The binder covered a surface of a DUF4037 domain-containing protein from Actinomycetes that was made largely of a long loop rich in aromatic side chains, with a nonpolar patch on one side and an arginine-bearing helix on the other. The binder was a 65-residue minibinder with three helices. All structures and effects described here came from a structure prediction model, so real binding may differ.

Target sequence: SKTRQGFKLMPEDVRLSLISRRLGMIAQAGQYNLPRMLQRGDGAAAWCAINEFAEAVASLVFLINTPVSAGYMPYYKWRFAALRRLSRRMAARLPDVCTQLEDVLRLASAACFGGVGFGEGGKGAAPAAEQVVSVVESICDEIVAELRREGLTDSDETFLEWQRPYVEEHIEYRNACLVSL

Starting binder: MTLEEQFELSKELAKYMSPEEKREAADYFKEQIELGLEYAKYDDYDDDDERHFQFARKTFRLFSQ

At the start, binder helix 1 lay against target Leu9, Pro11, Val14 and Ala70. Helix 2 ran from target Val68 past Tyr72 and Trp78 to Arg85, while the following loop and helix 3 met Tyr75 and Lys77. Each design was built on the best one so far, called the template, and compared with it.

## Design 1: S10M/F29W

Looking at S10M/F29W, the predicted binding verdict was unfavorable. In binder helix 1, Met10 reached target Ala70, which Ser10 had only grazed. In helix 2, Trp29 leaned on target Tyr72 as Phe29 had. Binder Gln32 gained a hydrogen bond to target Trp78, but binder Leu9, Leu13 and Tyr28 each lost some packing. The added bulk may have displaced those neighbors, though neither swap could be blamed individually.

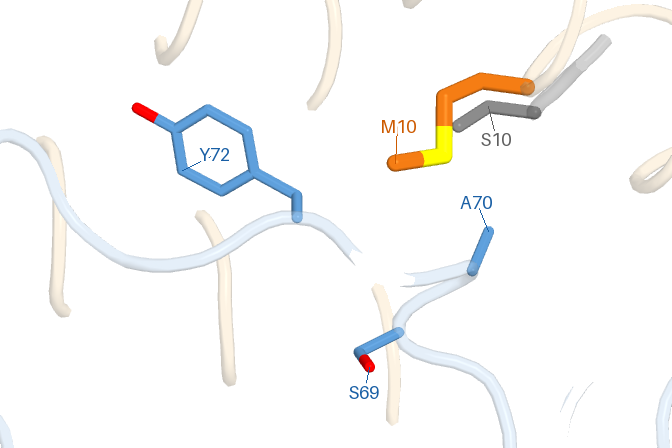
S10M near target Ser69, Ala70 and Tyr72, with the old side chain gray, the new one orange and target residues blue. These views use one predicted model apiece and draw its polar contacts as dashes; the text goes by what most predictions agree on, which may be fewer bonds.

## Design 2: L13F/E31R

Versus the template, L13F/E31R was predicted to be an equally good binder. Phe13 in helix 1 kept the leucine's contacts with target Pro11, Val14 and Ala70 but lost target Leu9. In helix 2, Glu31 had touched target Arg85, whereas Arg31 sat near the like-charged Arg89. Binder Glu34 also lost its salt bridge to Arg85. A new contact between binder Tyr16 and target Met10 may have compensated. The template stayed.

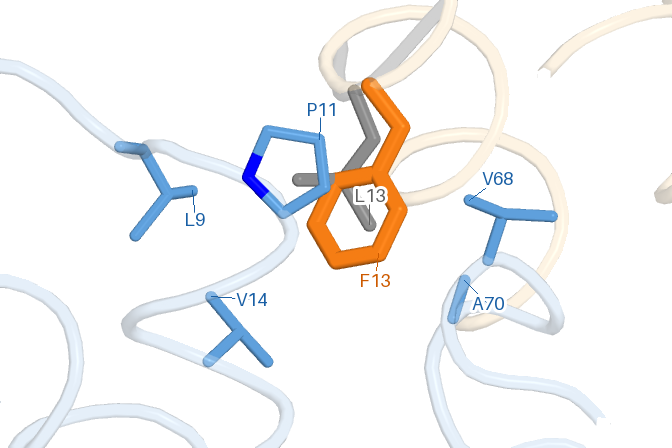
L13F among target Leu9, Pro11, Val14, Val68 and Ala70.

## Design 3: D49A

With D49A included, the binder was expected to outbind the template. Asp49 in helix 3 had hydrogen-bonded to target Tyr75 and formed a salt bridge with Lys77. Ala49 gave those up and nestled against Tyr75 and Trp78. Nearby binder residues stepped in: Asp44 made a backbone hydrogen bond to Lys77, Asp46 hydrogen-bonded to Tyr75, and Asp48 touched Tyr75.

A carboxylate is costly to strip of water, so a methyl group plausibly suited this aromatic spot better, especially with neighbors supplying the polar bonds. This design became the template.

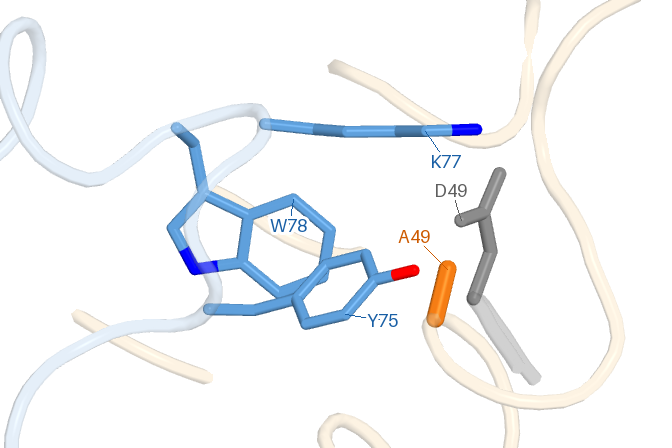
D49A beside target Tyr75, Lys77 and Trp78.

## Design 4: E21Q/Y28F

Basically, E21Q/Y28F pushed predicted binding upward. Both swaps were in helix 2. Gln21 touched target Val68 as Glu21 had, but without a charge beside that nonpolar side chain. Phe28 gave up the tyrosine's hydrogen bond to the backbone of target Tyr72, kept Phe62, Thr66 and Ser69, and added packing with Tyr72 and Pro74. Binder Gln32 gained a hydrogen bond to target Trp78, which His52 now touched too.

Losing the hydroxyl may have let the ring settle more snugly, although the credit belonged to the pair. Both swaps were carried forward.

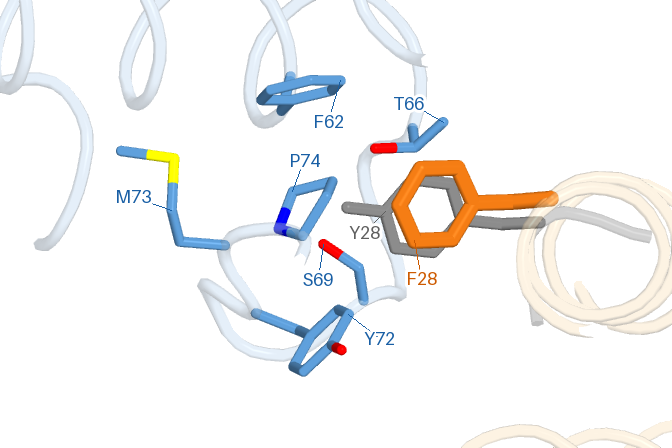
Y28F surrounded by target Phe62, Thr66, Ser69, Tyr72, Met73 and Pro74.

## Design 5: F29M/G36A

For F29M/G36A, the computed binding verdict was favorable. In helix 2, Met29 took over the phenylalanine's contact with target Tyr72, and Ala36 rested against Trp78, which Gly36 had hardly reached. Binder Tyr16 picked up target Met10 and binder Asp46 moved against Tyr75, while Glu38 lost its salt bridge to Arg85.

Alanine favors a helix more than glycine does and probably filled a small gap, and flexible methionine may have adapted well to Tyr72. Their contributions were not separated, and both joined the template.

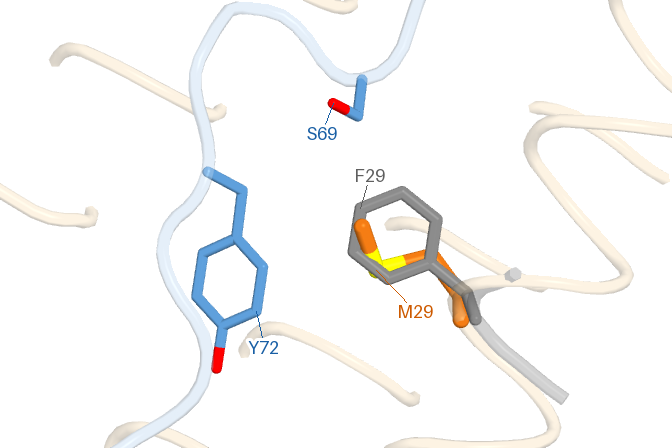
F29M next to target Ser69 and Tyr72.

## Design 6: E38R

Against the template, the E38R variant was modelled as an equally good binder. Glu38 in helix 2 had by now only brushed target Arg85, and Arg38 found no lasting partner. Binder Gln32 lost its hydrogen bond to target Trp78. The charge reversal probably mattered little because this position lay at the rim. The swap was not kept.

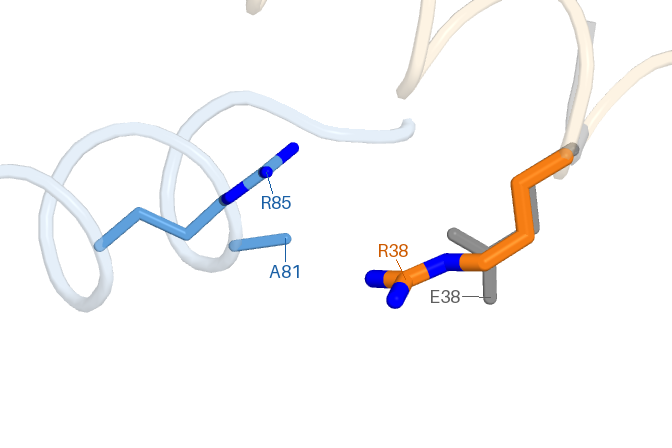
E38R near target Ala81 and Arg85.

## Design 7: F7Y

Carrying F7Y, the binder was expected to track the template closely. Neither ring at this helix 1 position made steady contact with the target, so the added hydroxyl apparently had nothing to engage. The template was unchanged.

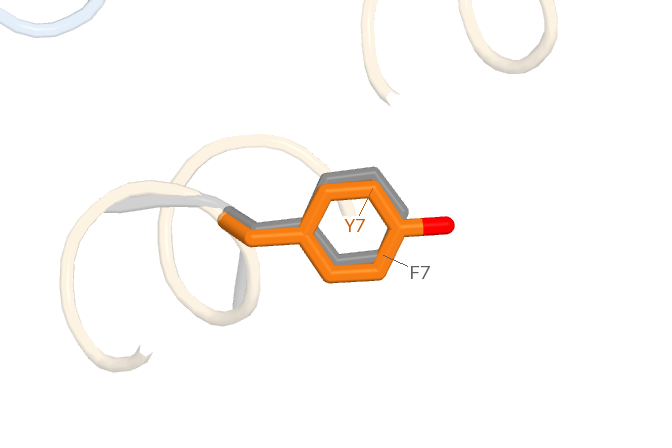
F7Y, with no target residue close enough to be drawn.

## Design 8: Q6N/Y45F

In essence, Q6N/Y45F moved predicted binding nowhere. Asn6 in helix 1 kept the glutamine's contact with target Tyr72 and added a hydrogen bond to the backbone of Ala70. Binder loop position 45 stayed off the target with either ring. Meanwhile, binder Gln32 and His52 lost their links to target Trp78, and Asp44 lost its backbone bond to Lys77. Gains and losses may have cancelled, and neither swap was kept.

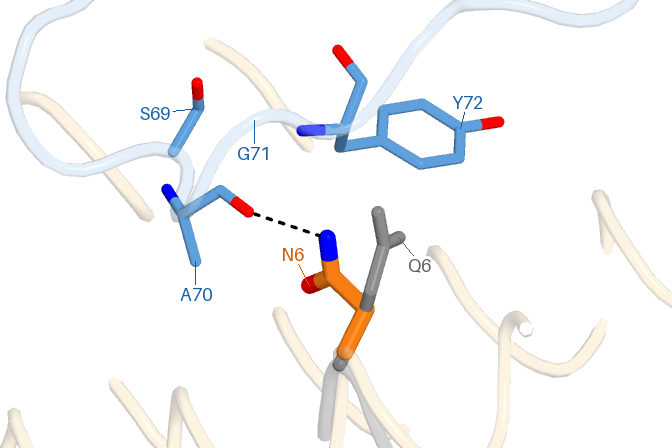
Q6N alongside target Ser69, Ala70, Gly71 and Tyr72.

## Design 9: A36I

Looking at A36I, the predicted verdict on binding was unfavorable. Ile36 in helix 2 still touched target Trp78, but binder Phe28 and Gln32 both came away from Pro74, and Gln32 lost its hydrogen bond to Trp78. The likely reading was that a methyl group fitted here, whereas a larger, branched side chain propped the helix off the target. Ala36 stayed.

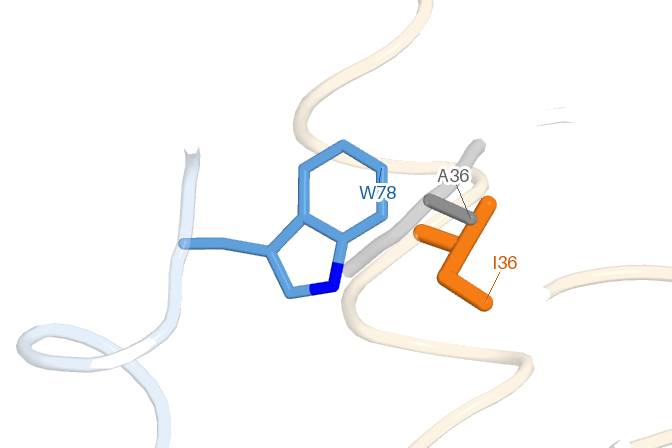
A36I against target Trp78.

## Design 10: E12I/K30N

Versus the template, E12I/K30N was predicted to bind about equally well. Ile12 in helix 1 touched target Leu9 just as Glu12 had, so the greasier side chain found no new partner. Position 30 in helix 2 stayed clear of the target as lysine or asparagine. Binder Tyr16 lost target Met10 and Asp46 loosened against Tyr75, at no evident cost. The template stood.

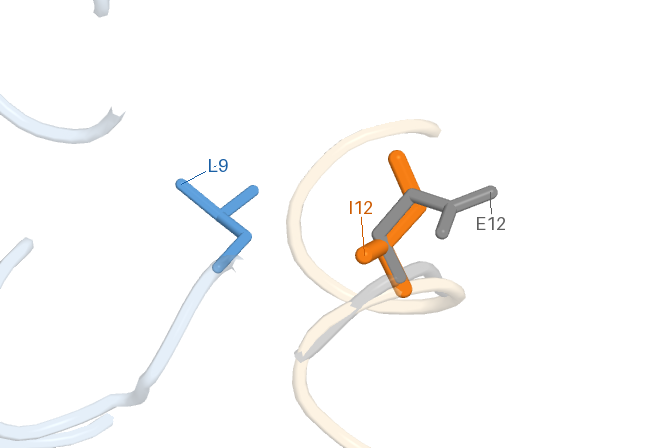
E12I beside target Leu9.

## Design 11: Y16L/F28Y

With Y16L/F28Y in place, the binder was expected to underperform the template. Tyr16 in helix 1 had spanned target Leu9, Met10 and Pro11, but Leu16 reached only Pro11. Tyr28 regained the hydrogen bond to the backbone of target Tyr72 and lost Pro74. Both swaps thus surrendered nonpolar contact, which the restored bond apparently did not repay. Either could have caused the drop, and both were discarded.

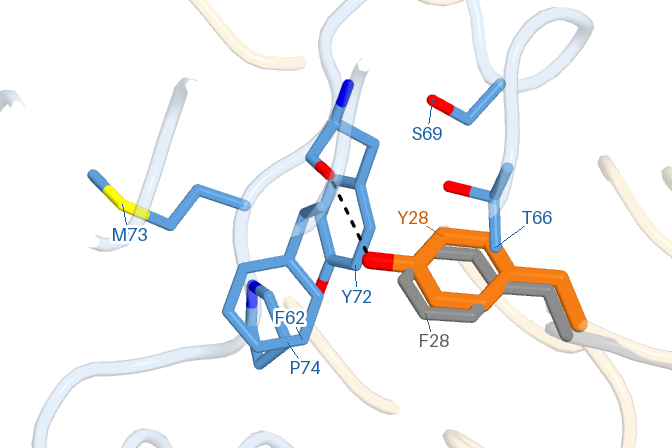
F28Y among target Phe62, Thr66, Ser69, Tyr72, Met73 and Pro74.

## Design 12: Q6E/A49S

Basically, Q6E/A49S left predicted binding where it was. Glu6 in helix 1 touched target Tyr72 like the glutamine before it. Ser49 in helix 3 kept target Trp78 but lost Tyr75. Binder Glu38 regained its salt bridge to Arg85, while Gln32 lost its bond to Trp78 and Asp46 its packing with Tyr75. A small, uncharged residue seemed sufficient at position 49, even a polar one. The template stayed.

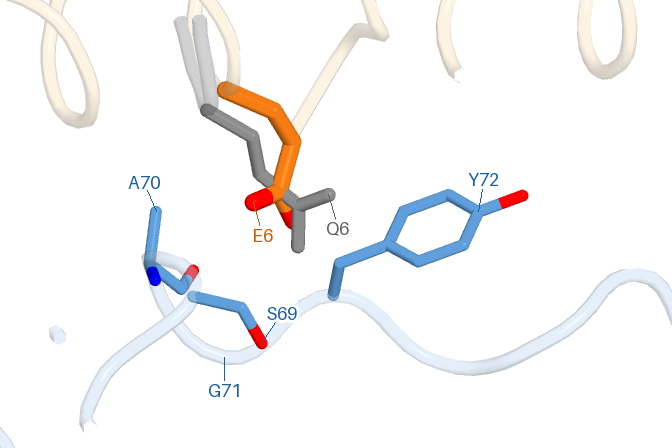
Q6E near target Ser69, Ala70, Gly71 and Tyr72.

## Design 13: F28Y/D46N

For F28Y/D46N, the computed binding verdict was strongly unfavorable. Tyr28 again traded target Pro74 for the backbone bond to Tyr72. In the binder loop, Asn46 still hydrogen-bonded to target Tyr75 but lost the aspartate's packing there and its salt bridge with Lys77. Binder Gln32 also lost its bond to Trp78.

The drop exceeded that of design 11, which shared F28Y, suggesting that the charge at position 46 mattered, though D46N was never tested alone. Neither swap was kept.

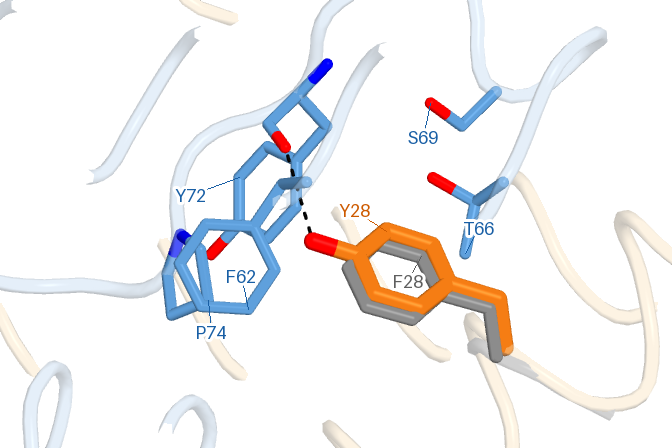
F28Y with target Phe62, Thr66, Ser69, Tyr72 and Pro74.

## Design 14: Q6N/M17R

Compared with the template, Q6N/M17R was modelled as an equally good binder. Asn6 kept the contact with target Tyr72, this time without a hydrogen bond to Ala70. In the loop after helix 1, Arg17 touched target Pro11 and Val68 as Met17 had, presumably through its long aliphatic stem. Binder Tyr16 slipped off target Leu9. The template was retained.

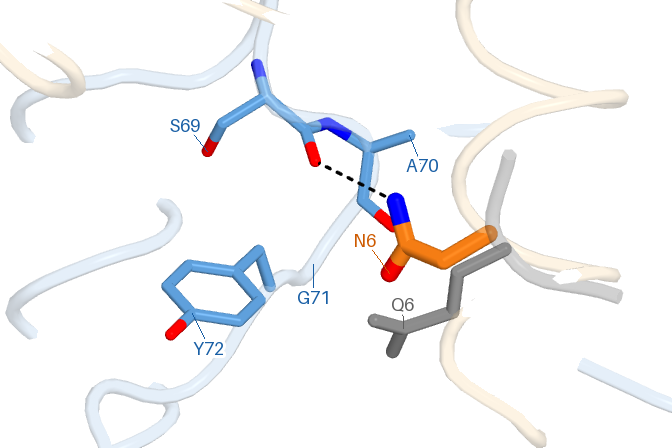
Q6N next to target Ser69, Ala70, Gly71 and Tyr72.

## Design 15: F63Y

With F63Y included, the binder was expected to stay level with the template. This position near the end of helix 3 only skimmed target Val68 with either ring, so it was probably too peripheral for a hydroxyl to matter. Phe63 stayed.

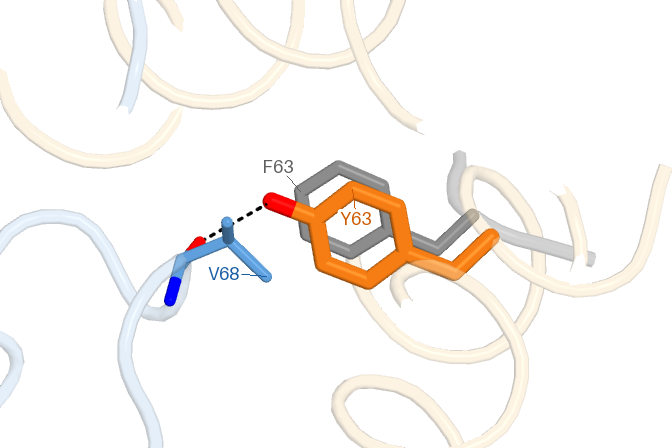
F63Y near target Val68.

## Design 16: L9F/A25V

Overall, L9F/A25V pushed predicted binding neither up nor down. Binder Leu9 in helix 1 had touched only target Ala70, whereas Phe9 also reached target Leu9, Val14, Cys177 and Leu181. In helix 2, Val25 met target Pro67, where Ala25 had just grazed Val68. Binder Gln6 shifted from target Tyr72 to Ala70, Leu13 gained Val68, and Tyr16 lost Met10. The contacts did not explain why so much new packing brought no benefit. Neither swap was carried forward.

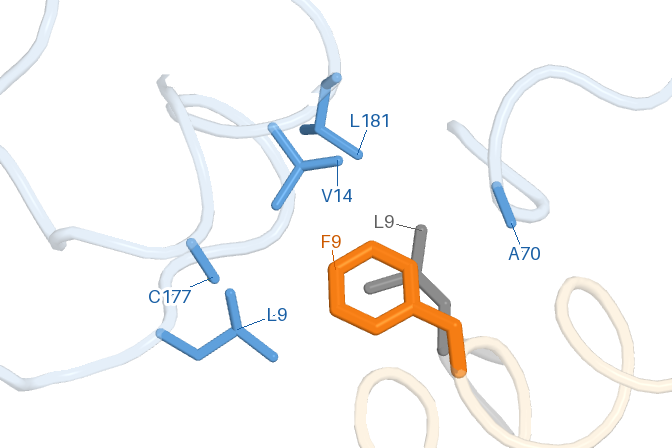
L9F amid target Leu9, Val14, Ala70, Cys177 and Leu181.

## Design 17: Q6N

Looking at Q6N alone, the predicted binding verdict was neutral. Asn6 in helix 1 kept target Tyr72, touched Ala70 and hydrogen-bonded to its backbone. Such a bond may simply have replaced one to water. The result also suggested that Y45F and M17R had been neutral in themselves, rather than masking an effect of Q6N. The template stayed.

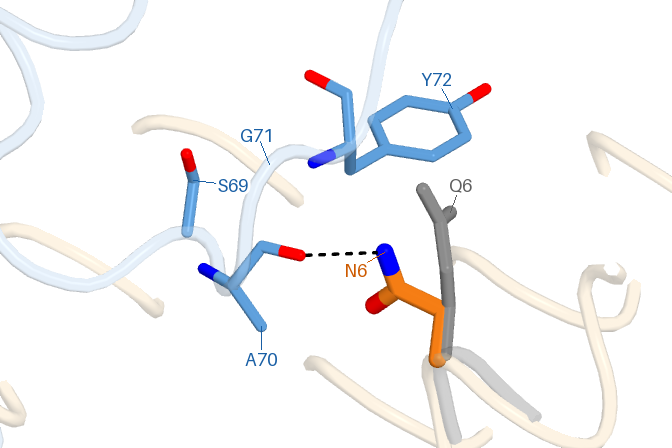
Q6N beside target Ser69, Ala70, Gly71 and Tyr72.

## What the target wanted

The best binder overall was design 5, carrying E21Q/Y28F/F29M/G36A/D49A. It was predicted to bind far better than the starting binder, with a confidently modelled interface.

Final binder: MTLEEQFELSKELAKYMSPEQKREAADFMKEQIELALEYAKYDDYDDDAERHFQFARKTFRLFSQ

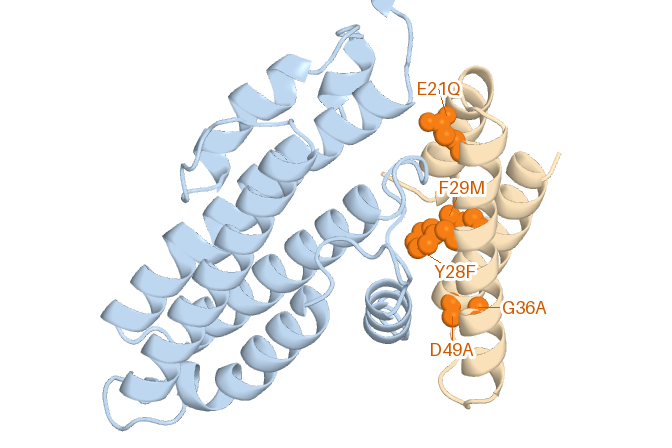
The whole final complex, with the target pale blue, the binder pale orange and the side chains that differ from the start as orange spheres.

The predictions favored close nonpolar packing around target Tyr72, Pro74, Tyr75 and Trp78. On the binder, that meant phenylalanine at 28, methionine at 29 and small side chains at 36 and 49, with neutral glutamine at 21. Of these, only the gain from Ala49 was isolated. Binder Gln32, Leu35 and His52, never varied, completed this core, while Leu13 and Tyr16 covered the patch around target Pro11.

The charge that seemed most worth keeping was binder Asp46, facing target Lys77. Binder Glu31 and Glu34 paired with target Arg89 and Arg85, but that edge appeared forgiving, as did binder positions 6, 7, 12, 17, 30, 38, 45 and 63.

The predictions argued against aspartate at binder position 49 and branched bulk at 36. Less certainly, since these came in pairs, they disfavored tyrosine at 28, a smaller residue at 16, loss of the charge at 46, and extra bulk at 10 and 29. Throughout, a snug fit against the target's aromatic loop appeared to count for more than an additional hydrogen bond.